Target, a hemerythrin from Selenomonadaceae: MAIITWNDEFSVGIPKFDEEHKKLVTMINNLHAAMKEGRGKDTMEELLLSLTKYVNTHFSHEETLMAKYNYPNYEKHKKIHDDFKVKVMEYKCLYDKNLLPANQLLTVLRDWLLKHICDTDRDYGPFLEKHM

Starting binder, a 68-residue minibinder: SYMTIEDLFERAKRVSPEAGRELRELADPVLKMNADVKSAEGKRDLYERLHAAAKRILLEVEEKARAQ

This is the structural model for those sequences.
Amino acid sequence: MAIITWNDEFSVGIPKFDEEHKKLVTMINNLHAAMKEGRGKDTMEELLLSLTKYVNTHFSHEETLMAKYNYPNYEKHKKIHDDFKVKVMEYKCLYDKNLLPANQLLTVLRDWLLKHICDTDRDYGPFLEKHM
Amino acid sequence: SYMTIEDLFERAKRVSPEAGRELRELADPVLKMNADVKSAEGKRDLYERLHAAAKRILLEVEEKARAQ
């Protein structure tokens, strides 16, 4: 059973970014499923590599558009992105030392995704749609 | 008293050269990100995030070393 089920309330109104957000949802659901099957540890390395790539590409895509169109809350949004990048780097380091439990990674990713999408990313959709 | 990020590096190196190197590999990209932050408050906030992450990693590495 998926831990996060995508619904239209998660949409930010930009199809490209919705698809990128769905990729993170898929990563989280895949870790959850693997943990239920006793394969959590085997999945974490692949997830952390994918997550590192994700935060460097997806955040860059959002930040580039926000800067291009002078989104008023750009600095606040970038701060949230930068804070999460640090968390991903921390978790990668702990994982490499065999010090990161899979359930801790799952909880942090789920909570961050839901809060960020629902509380923060939805603010830029109406602005960018109007100015793009 | 509070340890600086450099103090954390030195403590990690005492556990092992690898621990010191790995902590610096975490810190260097974040310090570059911090240089691009425009406000002084934002710079302090991101630095404190890095400091907290580095301290957590150091404490975990030290704890693992004591258990061995």
């Amino acid at each position: 059973m998926a831990i996060i089920t995508w619904n239209d309330e998660f949409s930010v109104g930009i199809p490209k970014f919705d698809e990128e957000h769905k990729k993170l949802v898929t990563m989280i659901n895949n870790l959850h499923a693997a943990m239920k099957e006793g394969r959590g540890k085997d999945t974490m390395e692949e997830l952390l590599l994918s997550l590192t790539k994700y935060v460097n590409t997806h955040f860059s895509h959002e930040e580039t558009l926000m800067a291009k169109y002078n989104y008023p809350n750009y600095e606040k949004h970038k701060k949230i992105h930068d804070d999460f990048k640090v968390k991903v780097m921390e978790y990668k380091c702990l994982y490499d030392k065999n010090l990161l439990p899979a359930n801790q990674l799952l909880t942090v990713l789920r909570d961050w995704l839901l809060k960020h999408i629902c509380d923060t990313d939805r603010d830029y959709g109406p602005f960018l749609e109007k100015h793009m | 008293s509070y340890m600086t990020i450099e103090d954390l590096f030195e403590r990690a190196k005492r556990v092992s050269p690898e621990a010191g190197r790995e902590l610096r590999e975490l810190a260097d990209p974040v310090l570059k990100m911090n240089a691009d932050v425009k406000s002084a408050e934002g710079k302090r906030d991101l630095y404190e995030r890095l400091h907290a992450a580095a301290k957590r990693i150091l404490l975990e590495v030290e704890e693992k070393a004591r258990a061995q």

The site is a helical stretch of the target from E75 to K97, followed by loop residues N98 and L99. Charged side chains, including K79, D82, D83, E90 and K97, lie among the nonpolar V86, M89, C93, L94 and L99. The binder meets this surface mainly with its second and third helices.

All structures and binding changes here are computed predictions, not laboratory measurements. Each step makes one edit to the baseline, meaning the best design so far, and is judged against it.

## Step 1: D45E

D45E is predicted to impair binding severely. In the baseline, D45 on binder helix 3 rests against target K79. Glutamate keeps the negative charge and adds one methylene group, yet the variant has no reliable docked position. Side-chain length may therefore matter here.

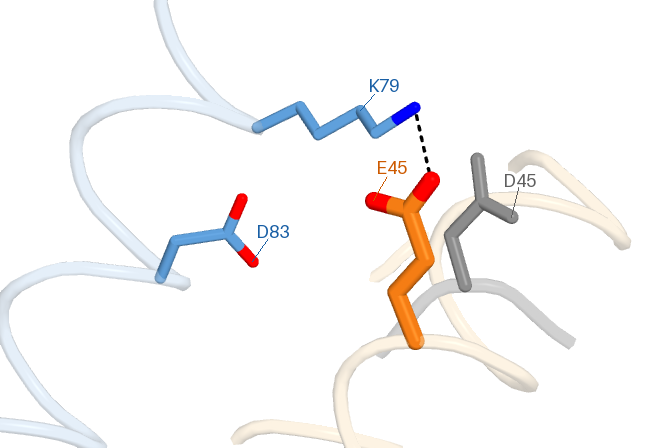
D45E near target K79 and D83, with the old side chain gray, the new one orange and target residues blue. These views use one predicted model apiece and draw its polar contacts as dashes; the text counts only contacts that most of the models share.

## Step 2: R56Q

R56Q is predicted to be harmful. The arginine, on binder helix 3, forms a salt bridge with target E90, contacts L94 and hydrogen-bonds to Q104, though it also sits near the positive K87. With glutamine the pose is uncertain. Losing the salt bridge and the longer reach probably outweighs any relief from repulsion.

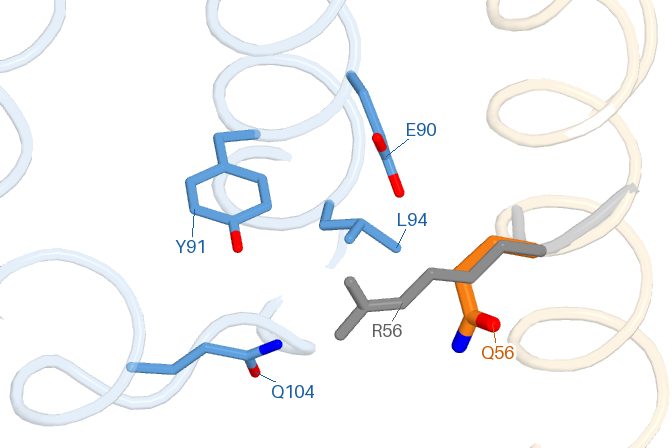
R56Q overlaid on the baseline pose, with target E90, Y91, L94 and Q104.

## Step 3: K64Q

The edit K64Q is predicted to impair binding. Late in binder helix 3, K64 donates a hydrogen bond to the backbone of target K97 and lies against L99. The variant cannot be placed confidently. Glutamine can also donate hydrogen bonds, but may be too short to make this one.

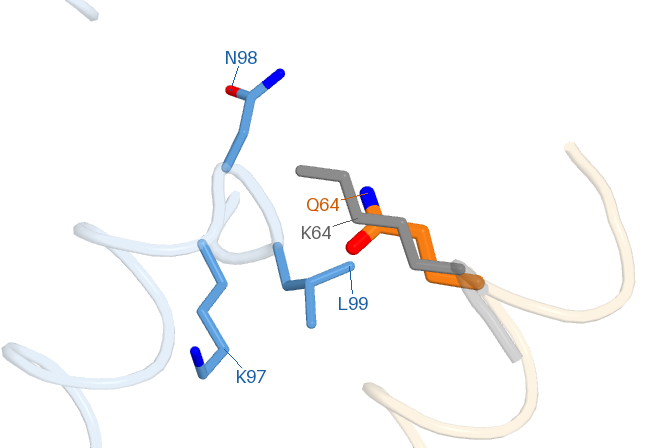
K64Q beside target K97, N98 and L99.

## Step 4: M33E

M33E is predicted to be very damaging. Methionine on binder helix 2 fits against target D82 and K85, whereas glutamate yields no dependable complex. Although an acid could pair with K85, pressing it close to D82 plausibly costs more than it gains.

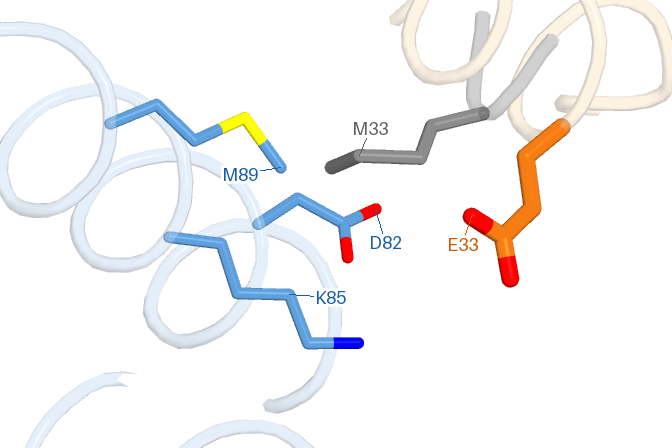
M33E overlaid on the baseline pose, with target D82, K85 and M89.

## Step 5: L50P

L50P is predicted to be highly harmful. Binder L50 only grazes target V86, so little direct contact is at stake, yet the variant's pose is unresolved. The likely problem lies within the binder: proline lacks the backbone amide hydrogen that the middle of helix 3 needs.

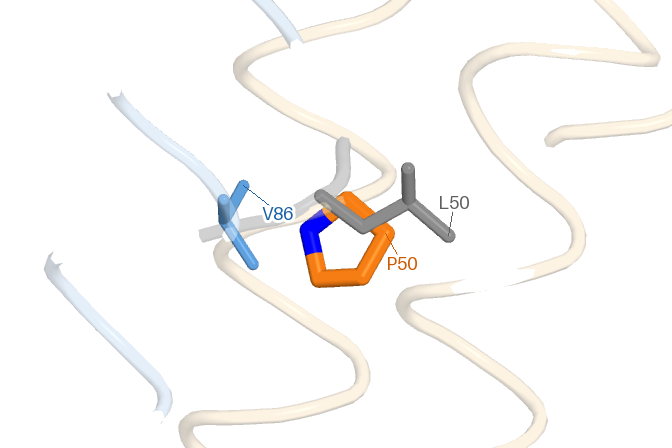
L50P overlaid on the baseline pose, with target V86.

## Step 6: K64M

With K64M, binding is predicted to be greatly impaired. Methionine could in principle preserve lysine's packing against target L99, but cannot donate the hydrogen bond to the K97 backbone, and no trustworthy pose emerges. Together with K64Q, this suggests that the position needs both reach and a charged, hydrogen-bonding tip.

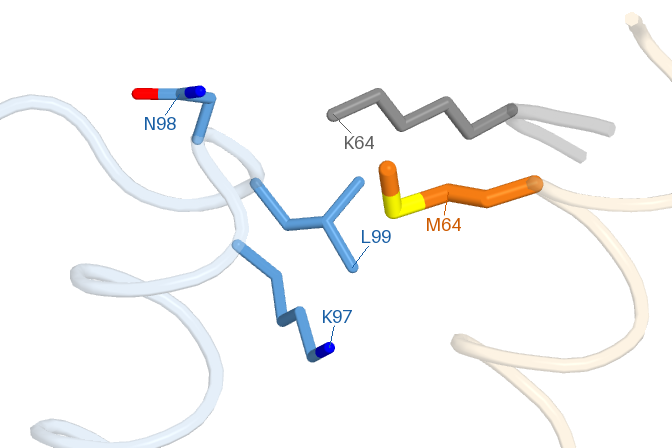
K64M beside target K97, N98 and L99.

## Step 7: E60A

E60A is predicted to improve binding greatly, and the variant becomes the baseline. Glutamate on binder helix 3 lies against target L94, while alanine only brushes L94 and L99. Elsewhere, binder P29 and V30 gain contact with target M89, and binder R56 loses its hydrogen bond to target Q104.

Removing a bulky, charged group from beside the leucines may let the helices settle better onto the target. A residue can make a contact and still be a liability.

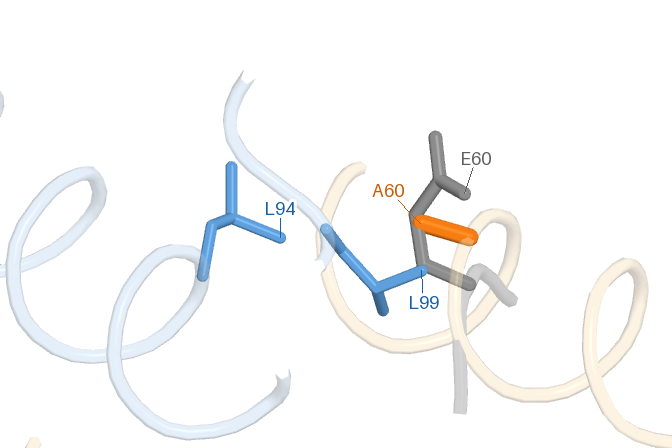
E60A beside target L94 and L99.

## Step 8: P29V

P29V is predicted to be advantageous and joins E60A in the baseline. Both proline and valine contact target M89 from binder helix 2. Binder R56 now packs against target E90 and is no longer close to K87, while packing is lost between binder E22 and target K97, and between binder V30 and target M89.

Valine restores a backbone hydrogen-bond donor, so it may steady the helix while keeping a nonpolar contact.

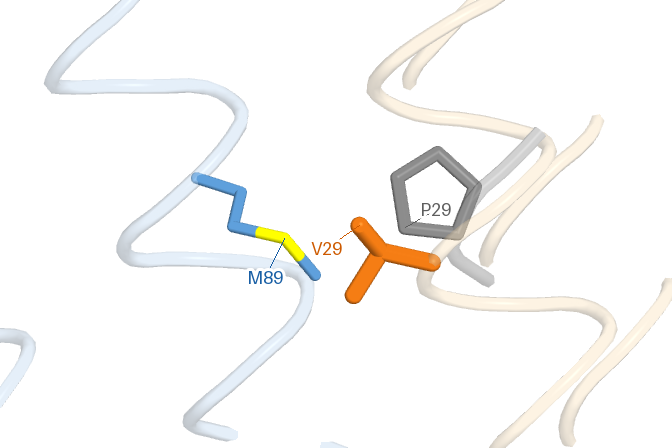
P29V beside target M89.

## Step 9: R49W

R49W is predicted to be severely damaging. R49 on binder helix 3 lies across target D83 and V86 and forms a salt bridge with D83, despite the nearby positive K79. Tryptophan leaves the docking uncertain. Its rigid ring cannot replace the charge pair and may fit poorly where a flexible chain lay.

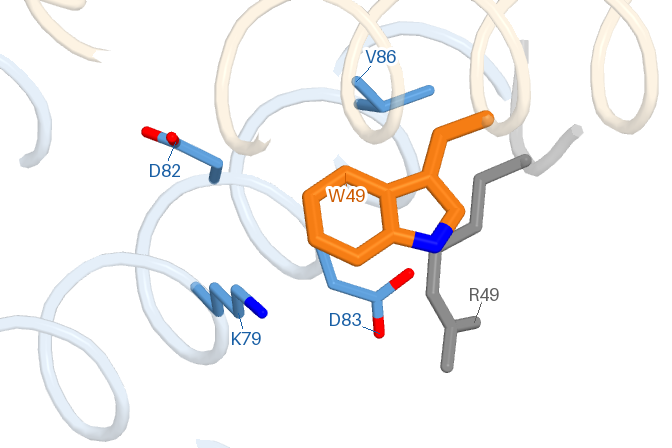
R49W among target K79, D82, D83 and V86.

## Step 10: E18R

The charge reversal E18R is predicted to impair binding sharply. E18 on binder helix 2 makes only glancing contact with target K97, and the arginine variant has no reliable placement. Charges act beyond touching distance, so repulsion from that lysine is a possible cause.

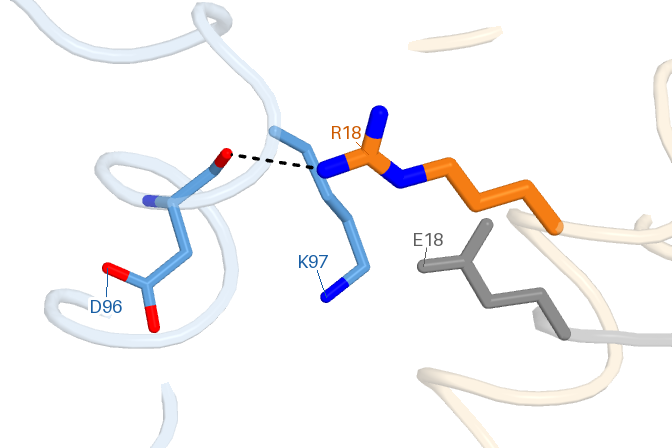
E18R near target D96 and K97.

## Step 11: E18D

E18D is predicted to be tolerated, with essentially no change, and the baseline keeps E18. Aspartate skims target K97 just as glutamate does. Read alongside E18R, this suggests that charge matters more than exact length at this edge of the interface.

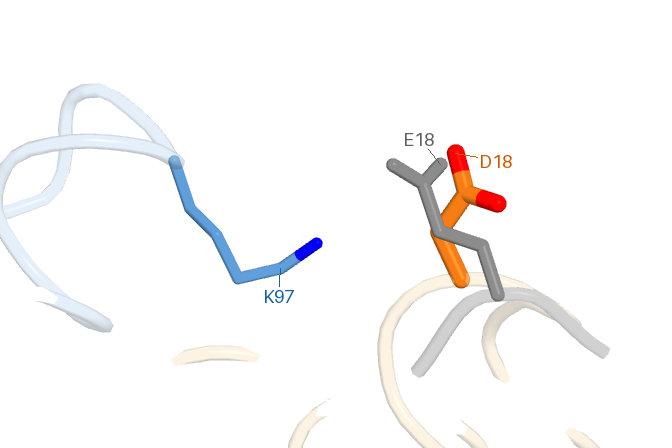
E18D near target K97.

## Step 12: R49Y

R49Y is predicted to be very harmful. Tyrosine offers a hydroxyl but no positive charge to replace arginine's salt bridge with target D83, and the modelled complex is unreliable. Both aromatic replacements fare badly, which points to a need for arginine's charge, its flexibility or both.

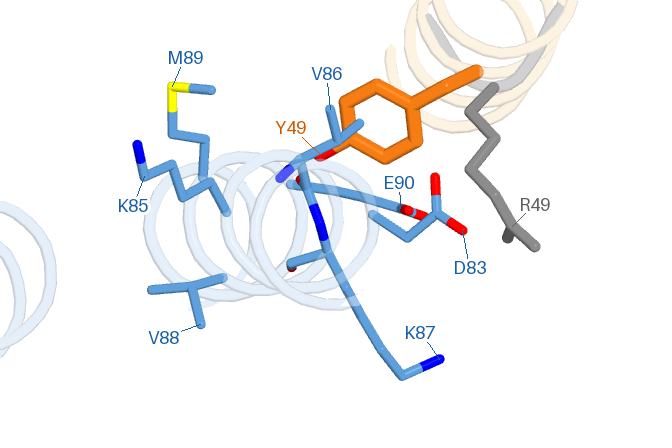
R49Y overlaid on the baseline pose, with target residues including D83, V86, K87 and E90.

## Step 13: D36P

For D36P, the prediction is heavily impaired binding. D36 on binder helix 2 scarcely reaches target K78, and the proline variant cannot be docked with confidence. So slight a contact does not explain the loss; proline may instead distort the local backbone.

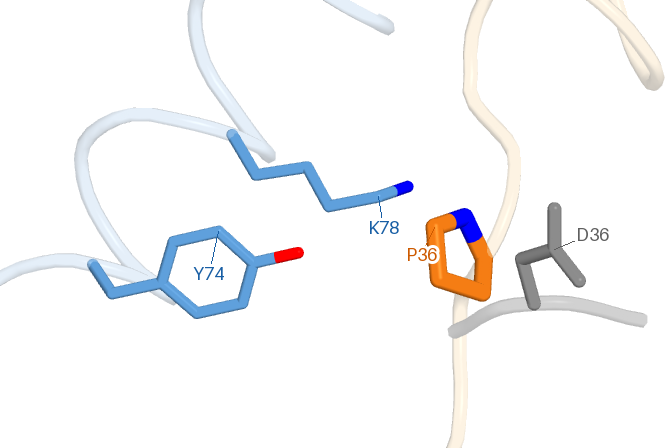
D36P overlaid on the baseline pose, with target Y74 and K78.

## Step 14: V29I

V29I is predicted to be strongly damaging. Isoleucine contacts target M89 as valine does. Binder E22 regains its packing against target K97, and binder R56 again approaches the like-charged target K87. The extra carbon may nudge the binder into a poorer fit, though these modest changes do not clearly account for so large an effect.

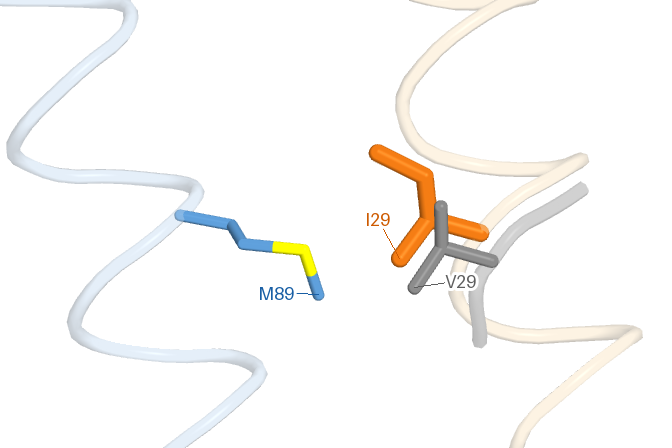
V29I beside target M89.

## Step 15: A53E

A53E is predicted to impair binding drastically. The alanine on binder helix 3 sits directly against target E90, and with glutamate no convincing pose is found. A larger, negative side chain would probably both crowd and repel that acid.

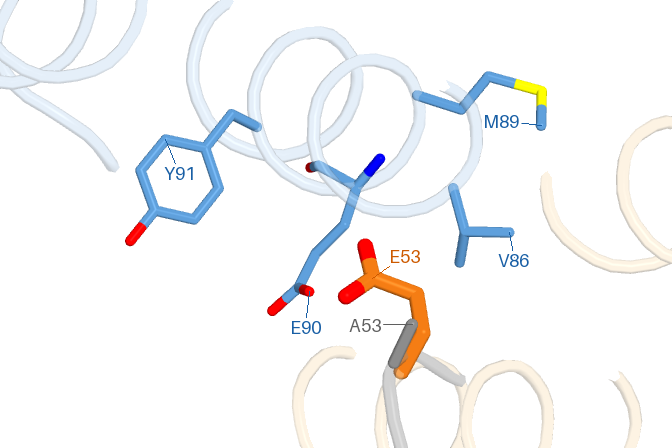
A53E overlaid on the baseline pose, with target V86, M89, E90 and Y91.

## Step 16: A60M

A60M is predicted to be highly harmful. Binder A60 lightly touches target L94 and L99. Methionine suits leucines chemically, yet leaves the binder's placement in doubt. Since alanine outperforms both glutamate and methionine, small size seems to be what counts here.

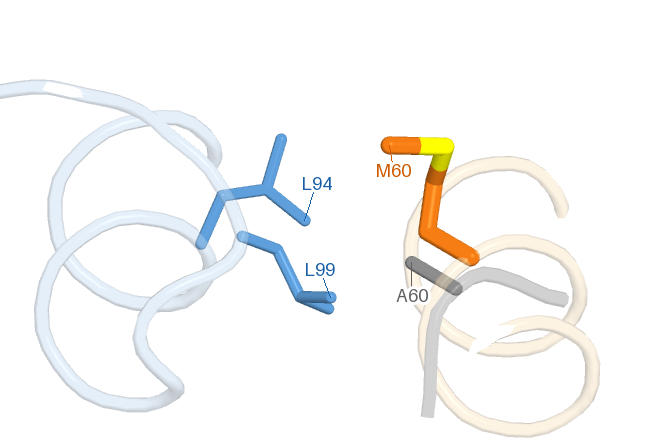
A60M beside target L94 and L99.

## The resulting design

The best design carries P29V/E60A and is predicted to bind much better than the start, with a confidently modelled interface.

Final binder: SYMTIEDLFERAKRVSPEAGRELRELADVVLKMNADVKSAEGKRDLYERLHAAAKRILLAVEEKARAQ

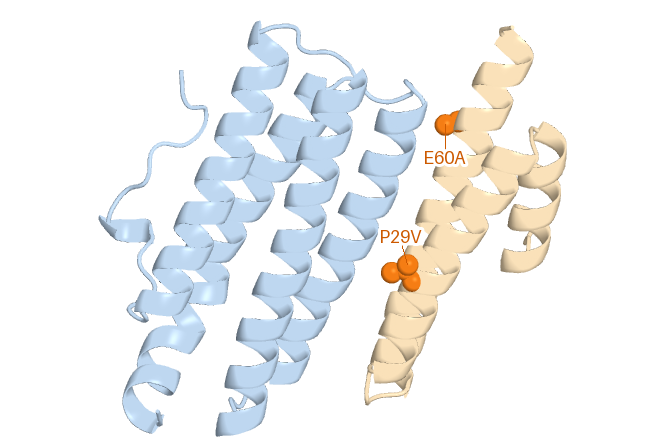
The whole final complex, with the target pale blue, the binder pale orange and the P29V/E60A side chains as orange spheres.

## What this target wants

The predictions favor a nonpolar contact strip supported by well-placed charges. On binder helix 2, L26 and V29 meet target M89, V30 meets V86, and M33 lies against D82 and K85. On helix 3, binder L46 contacts target D82, I57 covers E90, C93 and L94, and V61 meets K97. Of these positions, only 29 and 33 are varied: valine is preferred to proline or isoleucine at 29, and methionine to glutamate at 33.

Long, positive side chains are favored at binder R49, R56 and K64, which reach target D83, E90 and the K97 backbone respectively. Acids suit the positions facing target lysines: aspartate at binder 45 beside K79, and either acid at 18 near K97. Binder E22 also forms a salt bridge with K97, though its contribution is untested.

Binder positions 53 and 60 do best as alanine among the residues tried. The predictions argue against enlarging them, facing target charges with like charges, replacing R49 with an aromatic ring, or putting proline in the contacting helices. Even one added carbon, at position 29 or 45, carries a large predicted cost.